Interviewer: How does the starting design, a 92-residue minibinder, sit on its target, a cytochrome c from Thiomicrorhabdus?

Target: MRHNTYIGFFLIYSLLTGLWVSNVQAEDKRTTIWLSETERNTVLEEMRQFLVASQAILQGTLDEDIDKVETAAREVGLKQLRGMSAELSAKLPQEFKAWGPQVHQEFEEIANEAATLGDANEILNRLAKLQTLCIQCHATYRLERD

Starting binder: SAEDDRAELEKVKALLESGNDEAAIKILKEIIKKAEADESELSKQAKQLLFIIKDFMEQDGFDPDDPEDIEILLMLLLFLIQIVESEIEDAQ

Predicted starting complex, target first:
């Protein structure tokens, strides 16, 4: 009779759920940036564009497709930097505002390397340096809808 | 002072907007030179952006007669001005 097997599963499941670590969570120390829905969507869309470009650069480097690397990086380089309204600028920390142009510049430098020497190690070193900026910002700030 | 720095950057912006690109770039190079010599009161973040401007202007492909390059320069300058303005407001 298999009733004891199912009872044993329920008791084990209950014990596992009863072993929860209650509220032992590190406090979220990220700075909240309060944005309108439209402002937040604009920033998040740009973050998705950076992620797509980063993956394409990595994949293009692995495939030895230097033209793909240049194209992907250039599409998020300095020519794609967009200005901020005075209203948006007032909501953003100074450090956040400096990171935007810096990210676009780092992508531009990857594109320039791809267009000149095309050294895979240099491209990957620059991509790694750029991802350090991504990590710093994402560890510091969170975007919330006001 | 930070207000003097903002005013000087606004002058550069006005020169670029009116098509006086050579004069604007000359003043930008002087601002960069002061920052490199530690003779500037610009903040770390403002200097960071200023040196992005320097690196852009020093690229082999930079052409002050190319309207796209001037547009990029204007955009970088606008970010720099916004940073300096925020710093002035925070100090008040």
């Amino acid at each position: 009779m298999r009733h004891n097997t199912y009872i044993g599963f329920f008791l084990i499941y209950s014990l596992l759920t009863g072993l929860w670590v209650s509220n032992v969570q590190a406090e979220d120390k990220r700075t909240t940036i309060w944005l309108s829905e439209t402002e937040r969507n604009t920033v998040l869309e740009e973050m998705r564009q950076f992620l797509v470009a980063s993956q394409a650069i990595l994949q293009g480097t692995l495939d030895e497709d230097i033209d793909k690397v240049e194209t992907a990086a250039r599409e998020v380089g300095l020519k794609q930097l967009r200005g901020m309204s005075a209203e948006l600028s007032a909501k953003l920390p100074q450090e956040f505002k400096a990171w935007g142009p810096q990210v676009h510049q780092e992508f531009e430098e990857i594109a320039n390397e791809a267009a000149t020497l095309g050294d895979a190690n240099e491209i990957l070193n620059r991509l790694a340096k750029l991802q350090t900026l991504c990590i710093q910002c994402h560890a510091t700030y969170r975007l919330e809808r006001d | 002072s930070a207000e003097d720095d903002r005013a000087e950057l606004e002058k550069v912006k006005a020169l670029l907007e009116s098509g006086n690109d050579e004069a604007a770039i000359k003043i930008l190079k002087e601002i960069i030179k002061k920052a490199e010599a530690d003779e500037s009161e610009l903040s770390k973040q403002a200097k960071q952006l200023l040196f992005i401007i320097k690196d852009f202007m020093e690229q082999d492909g930079f052409d002050p007669d190319d309207p796209e390059d001037i547009e990029i320069l204007l955009m970088l300058l606008l970010f720099l001005i916004q940073i300096v303005e925020s710093e002035i407001e925070d100090a008040q």

Designer: Its third and fourth helices lie against a mostly helical surface. Binder Phe56 and Ile72 meet target Leu78, while binder Phe79 nestles among target Leu81, Arg82, Met84 and Pro101. Structures and binding changes here all come from prediction, not measurement.

Interviewer: The first trial makes p.Ile83His and p.Ser86Trp in the binder. What happens?

Designer: The pair is predicted to be harmful. His83 loses isoleucine's snug fit against target Lys97 and Ala98, Trp86 drops serine's hydrogen bond to that lysine, and the binder shifts.

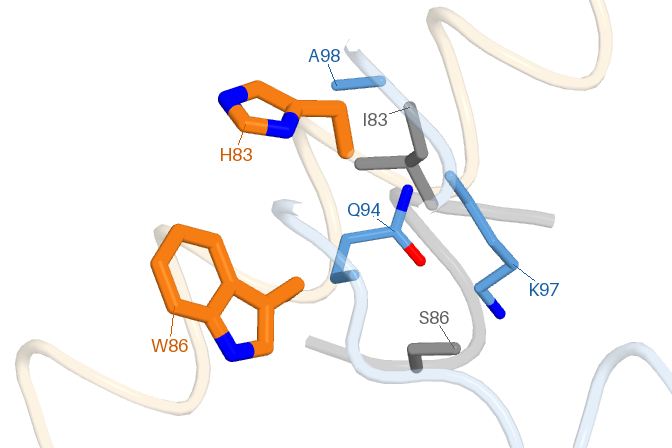
Binder p.Ile83His and p.Ser86Trp near target Gln94, Lys97 and Ala98, with old side chains gray, new ones orange and target residues blue. In every panel, a dashed line is a polar contact in that particular model; the text follows the consensus of the predictions, so the two can differ.

Interviewer: What about p.Leu49Met, p.Phe79Arg and p.Ser86Tyr?

Designer: They are expected to reduce affinity sharply, and the binder can't be placed reliably. Arginine may be unwelcome in phenylalanine's largely nonpolar site, though any of the three could be responsible.

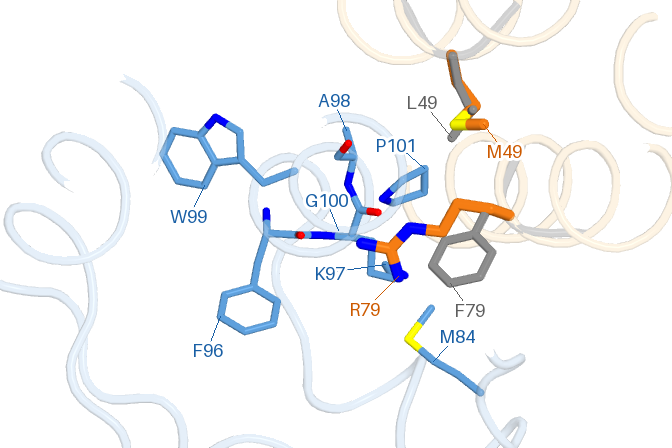
Binder p.Phe79Arg and p.Leu49Met, overlaid on the earlier pose, near target Met84, Lys97 and Pro101.

Interviewer: And p.Gly61Asp with p.Phe79Tyr?

Designer: This trial is predicted to boost binding, and becomes the working design. In a shifted pose, Tyr79 keeps its ring against target Pro101 and reaches Ser89 and Lys97, polar neighbours that may suit its hydroxyl. In the binder's loop, Asp61 gains a backbone hydrogen bond with target Lys79. Either mutation could account for the gain.

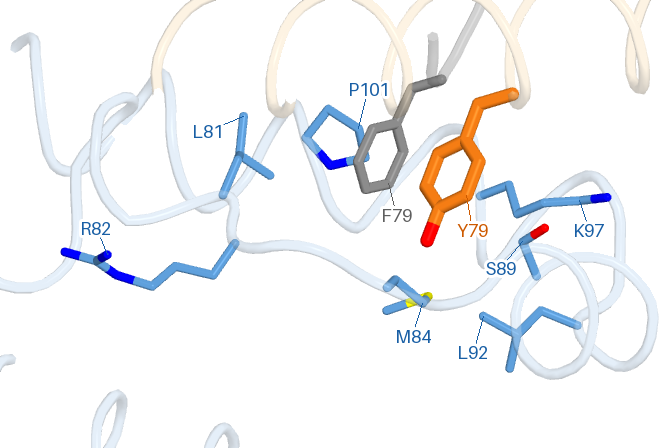
Binder p.Phe79Tyr among target Met84, Ser89, Lys97 and Pro101.

Interviewer: Next come p.Phe56Gln, p.Glu71Leu and p.Leu76Val.

Designer: Together they are predicted to be very harmful, leaving the pose uncertain. Phe56 covered target Leu78, and Leu76 met target Leu81 and Pro101, so polar or shorter replacements plausibly weaken the hydrophobic contact.

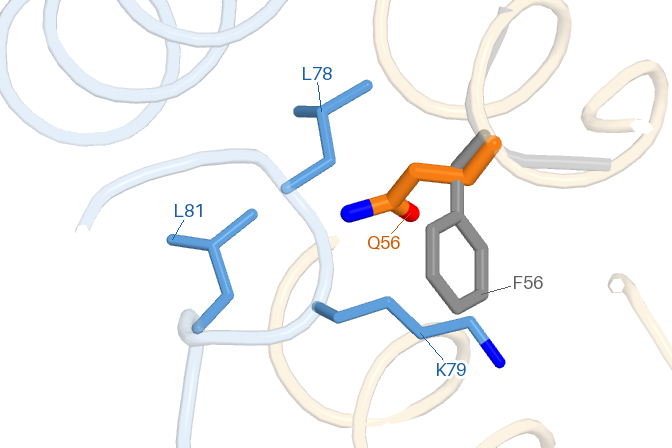
Binder p.Phe56Gln, overlaid on the earlier pose, beside target Leu78, Lys79 and Leu81.

Interviewer: How do p.Leu49Val and p.Gln82Glu fare?

Designer: Binding is predicted to diminish greatly. The shorter Val49 loses target Pro101, and the binder shifts. Glu82 lies against target Gln94 without glutamine's hydrogen bond to target Lys97.

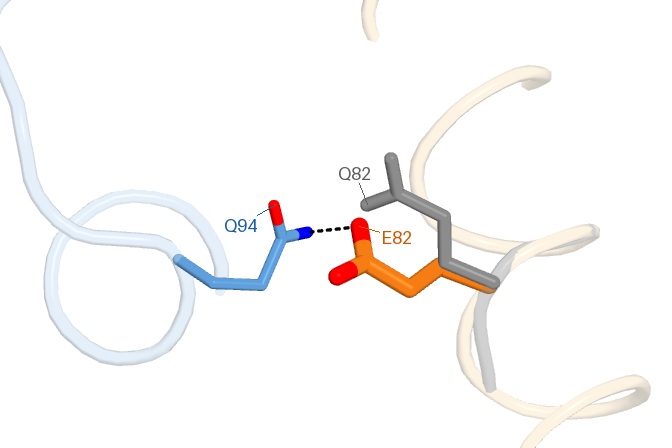
Binder p.Gln82Glu beside target Gln94, with the old binder overlaid on the new pose.

Interviewer: Suppose we reverse a charge, with p.Asp55Lys?

Designer: That is predicted to be harmless, but no help, so Asp55 stays. Lysine removes a like-charge pairing with target Glu109 but gives up a hydrogen bond to target Gln105, and the effects may cancel.

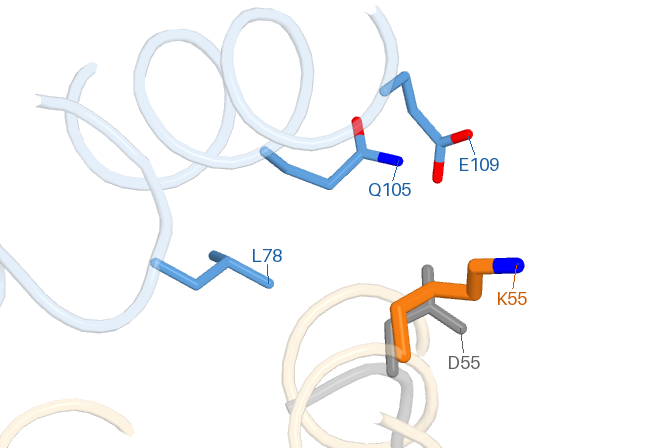
Binder p.Asp55Lys near target Leu78, Gln105 and Glu109.

Interviewer: What of p.Asp55Tyr, p.Phe62Leu and p.Asp69Phe?

Designer: A large drop in affinity is expected, with no dependable pose. Neither aromatic newcomer can supply Asp69's former salt bridge to target Lys79, which may matter, but the three effects can't be separated.

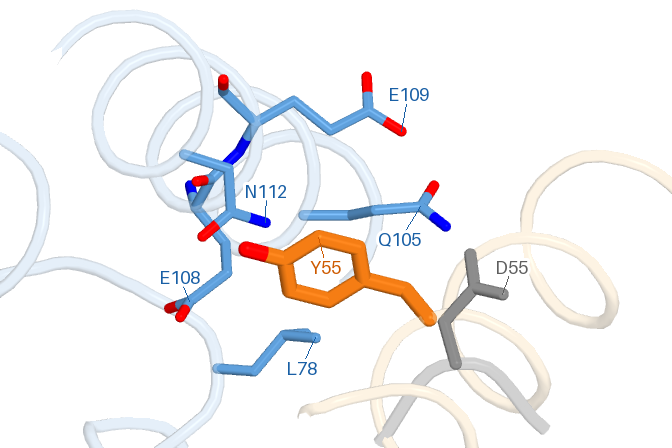
Binder p.Asp55Tyr, overlaid on the earlier pose, near target Gln105, Glu108 and Glu109.

Interviewer: And p.Glu68Met plus p.Ile72Val?

Designer: Affinity is expected to stay about the same, so neither is kept. Both new side chains touch target Arg82, but Val72 leaves target Leu81, and binder Asp61 and Asp69 lose contacts with target Lys79.

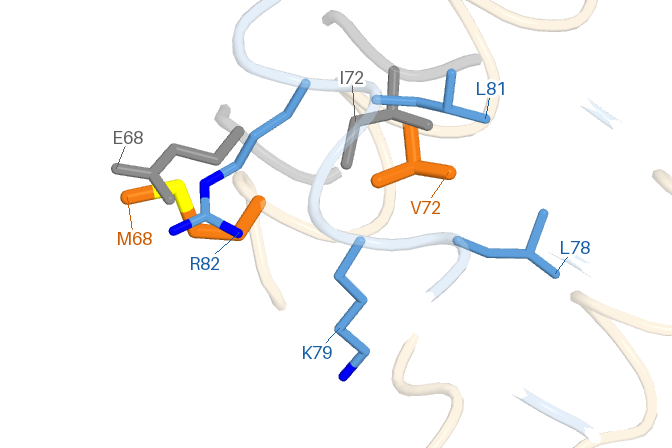
Binder p.Ile72Val and p.Glu68Met near target Lys79, Leu81 and Arg82.

Interviewer: What does p.Gln59Leu do in the loop?

Designer: It is expected to enhance affinity greatly, and joins the working design. Glutamine only grazed target Leu78 and Glu108, whereas leucine settles against target Leu78 and Lys79, probably burying nonpolar surface, including the lysine's carbon chain. Binder Phe56 moves over to target Leu81 and Arg82, and binder Asp60 gains a salt bridge with target Lys79.

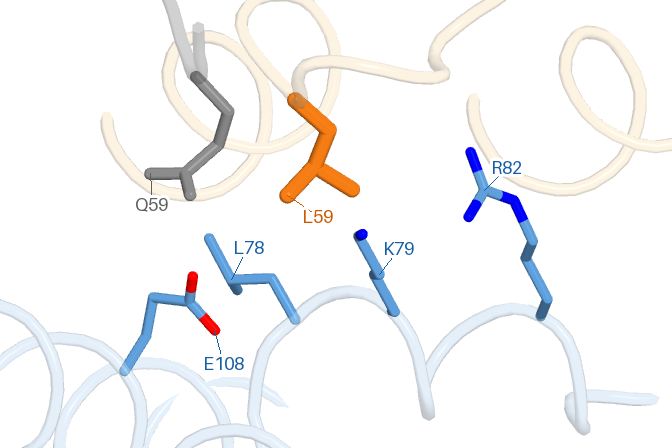
Binder p.Gln59Leu beside target Leu78, Lys79, Arg82 and Glu108.

Interviewer: Then p.Gln45Phe, p.Leu49Val and p.Phe62Gln?

Designer: These are predicted to diminish binding. Phe45 reaches target Gln94 and Glu95, but Val49 trades target Pro101 for Ala98. As the binder shifts, its Phe56 and Leu59 lose hydrophobic contacts, which may outweigh the gains.

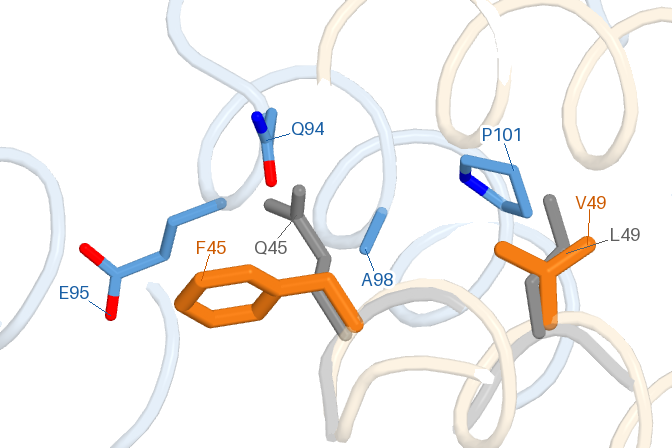
Binder p.Gln45Phe and p.Leu49Val near target Glu95, Ala98 and Pro101, with the old binder overlaid on the new pose.

Interviewer: How about p.Ile52Val, p.Gln82Glu and p.Ile83Asn?

Designer: The set is predicted to be helpful, and all three enter the working design. Val52 still meets target Pro101 and Gln105, Glu82 forms a salt bridge with target Lys97, and Asn83 remains peripheral. That bridge is a plausible contributor, but Glu82 didn't form it alongside Val49, so context seems to matter.

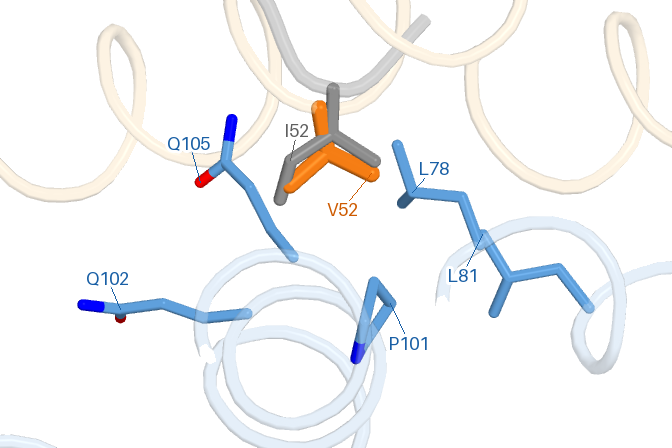
Binder p.Ile52Val near target Pro101, Gln102 and Gln105.

Interviewer: What follows from p.Asp60Thr and p.Tyr79Met?

Designer: They are expected to reduce affinity substantially. Thr60 makes new contacts but loses the salt bridge to target Lys79. Of tyrosine's partners on the target, Met79 keeps only Pro101, giving up Met84, Lys97 and a hydrogen bond to Ser89. The pose also shifts.

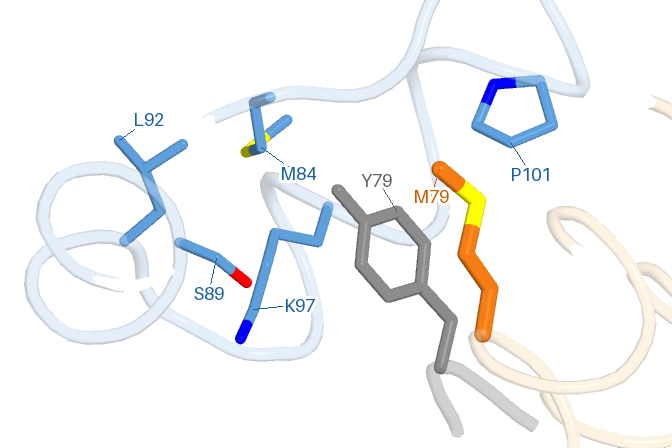
Binder p.Tyr79Met among target Met84, Ser89, Lys97 and Pro101.

Interviewer: And p.Phe56Tyr alone?

Designer: It is predicted to be harmless, without enough benefit to keep. Tyr56 hydrogen-bonds to target Arg82 in place of phenylalanine's packing, while binder Asp61 loses its backbone bond to that arginine, apparently an even exchange.

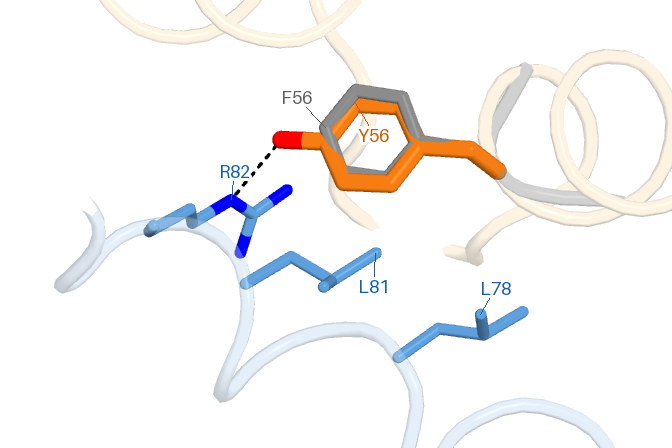
Binder p.Phe56Tyr beside target Leu78, Leu81 and Arg82.

Interviewer: Consider p.Phe62Glu, p.Leu76Trp and p.Glu82Asp.

Designer: Predicted binding diminishes steeply, and no trustworthy pose emerges. Tryptophan may overfill leucine's space between target Leu81, Met84 and Pro101, and aspartate may fall short of target Lys97, but both explanations are guesses.

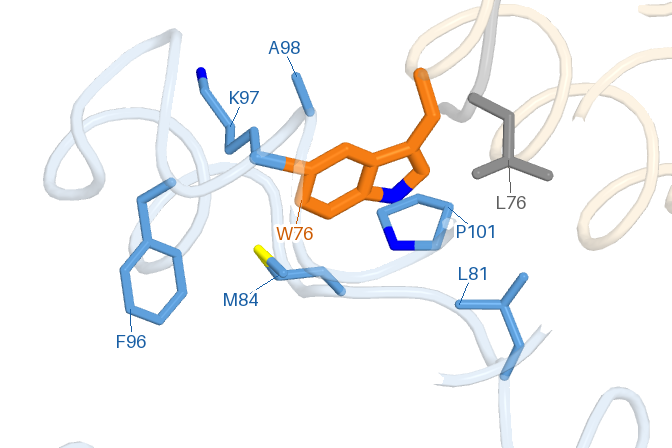
Binder p.Leu76Trp near target Leu81, Met84 and Pro101.

Interviewer: What about p.Phe56Gln with p.Leu59Val?

Designer: That pairing is predicted to be severely harmful. Gln56 loses target Leu81 and Arg82, Val59 loses target Leu78 and Lys79, and the binder moves. This patch seems to need larger side chains with ample nonpolar surface.

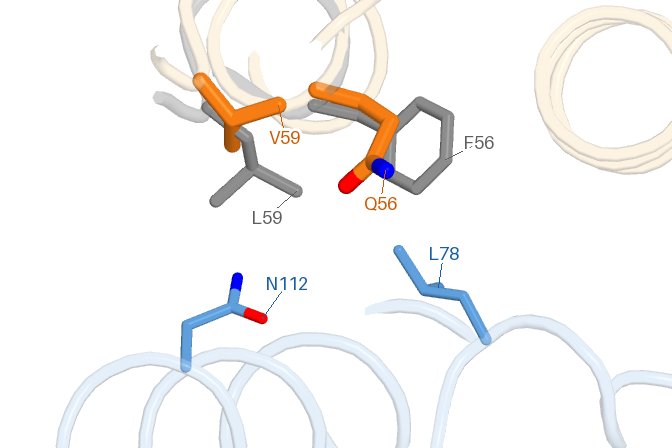
Binder p.Leu59Val and p.Phe56Gln near target Leu78 and Asn112, with the old binder overlaid on the new pose.

Interviewer: And p.Gln45Asn, p.Ile72Val and p.Leu80Ile?

Designer: Little change in affinity is expected, so the working design stands. Asn45 loses a hydrogen bond to target Glu95 but keeps Ala98, Val72 retains target Leu81 and Arg82, and position 80 makes no lasting contact either way.

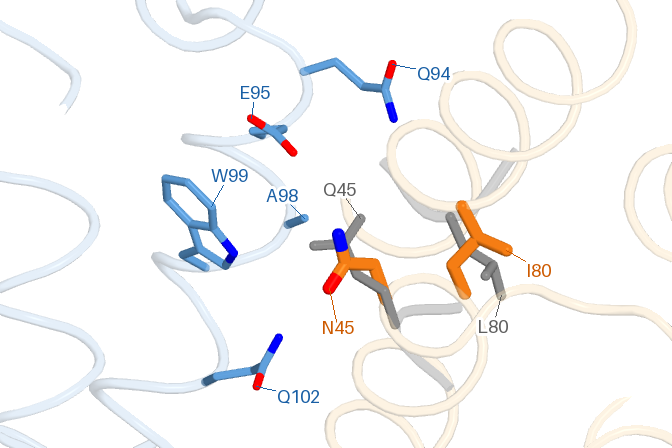
Binder p.Gln45Asn and p.Leu80Ile near target Gln94, Glu95 and Ala98.

Interviewer: How do p.Gln45Arg and p.Phe62Asn turn out?

Designer: They are expected to reduce affinity. Arg45 gains a salt bridge with target Glu95, but binder Asp60 loses its bridge to target Lys79, and Asp61 its backbone bond to target Arg82. Phe62 hardly meets the target, so it may instead support the loop.

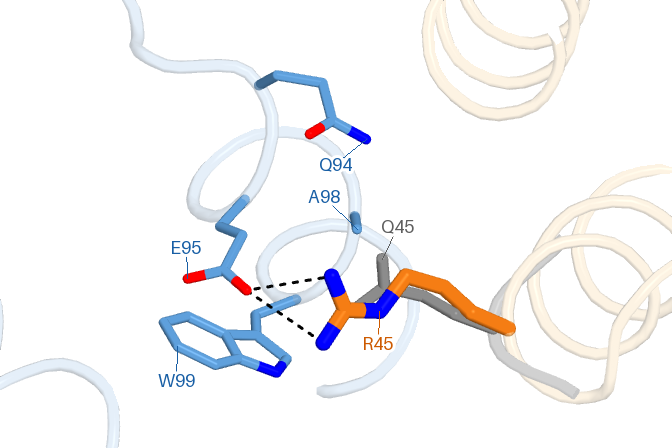
Binder p.Gln45Arg near target Gln94, Glu95, Ala98 and Trp99.

Interviewer: What happens with p.Phe51Ile and p.Val52Phe?

Designer: Considerable harm is predicted. Phe52 reaches widely, including target Leu78, Leu81 and His104, yet binder Leu49 loses target Ala98 and Pro101, and position 51 loses its backbone hydrogen bond with target Gln105. The ring may be wedging the helix away.

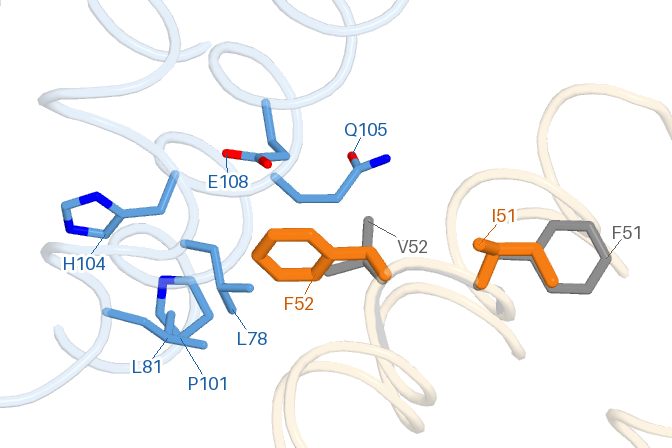
Binder p.Val52Phe and p.Phe51Ile near target Leu81, His104 and Gln105, with the old binder overlaid on the new pose.

Interviewer: And p.Phe51Ile with p.Tyr79Leu?

Designer: This trial is predicted to diminish binding drastically. Leu79 holds only target Lys97, losing Met84, Ser89 and Pro101, while Ile51 merely brushes target Gln105. The missing ring is a likely cause, though Ile51 could also be costly.

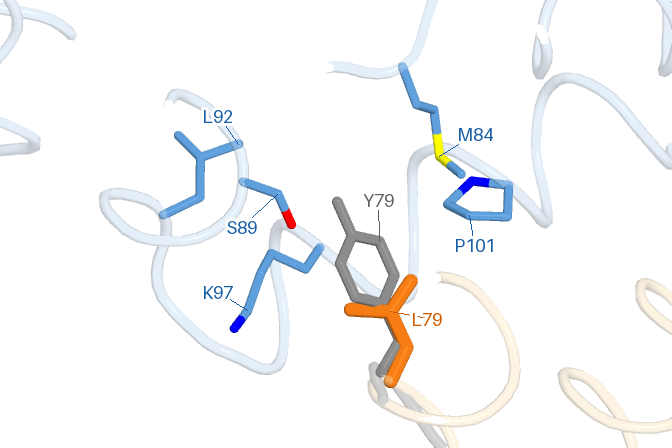
Binder p.Tyr79Leu among target Met84, Ser89, Lys97 and Pro101.

Interviewer: Which design comes out best overall?

Designer: The one carrying p.Ile52Val, p.Gln59Leu, p.Gly61Asp, p.Phe79Tyr, p.Gln82Glu and p.Ile83Asn. It is predicted to bind far better than the start, with a confidently modelled interface.

Final binder: SAEDDRAELEKVKALLESGNDEAAIKILKEIIKKAEADESELSKQAKQLLFVIKDFMELDDFDPDDPEDIEILLMLLLYLIENVESEIEDAQ

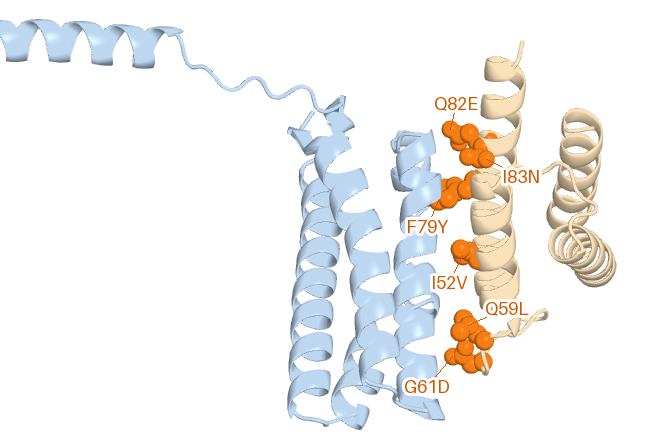
The final complex, with the target pale blue, the binder pale orange and side chains that differ from the start as orange spheres.

Interviewer: So what does this target want from a binder?

Designer: The predictions favor hydrophobic cover over target Leu78, Leu81, Met84 and Pro101. Binder Leu59 has the clearest support, as a gain made on its own. Around it they favor an aromatic ring at binder position 56, leucines at 49 and 76, and valine or isoleucine at 52 and 72. Tyrosine suits position 79, combining packing with a hydrogen bond to target Ser89.

At the edges, they favor binder Asp60, Asp61 and Asp69 facing target Lys79 and Arg82, and Glu82 facing target Lys97.

They discourage removing the rings at binder positions 51, 56, 62 or 79, shortening Leu49 or Leu59, and putting bulky aromatics at 52, 76 or 86. Those warnings all come from combined mutations, so individual blame remains uncertain.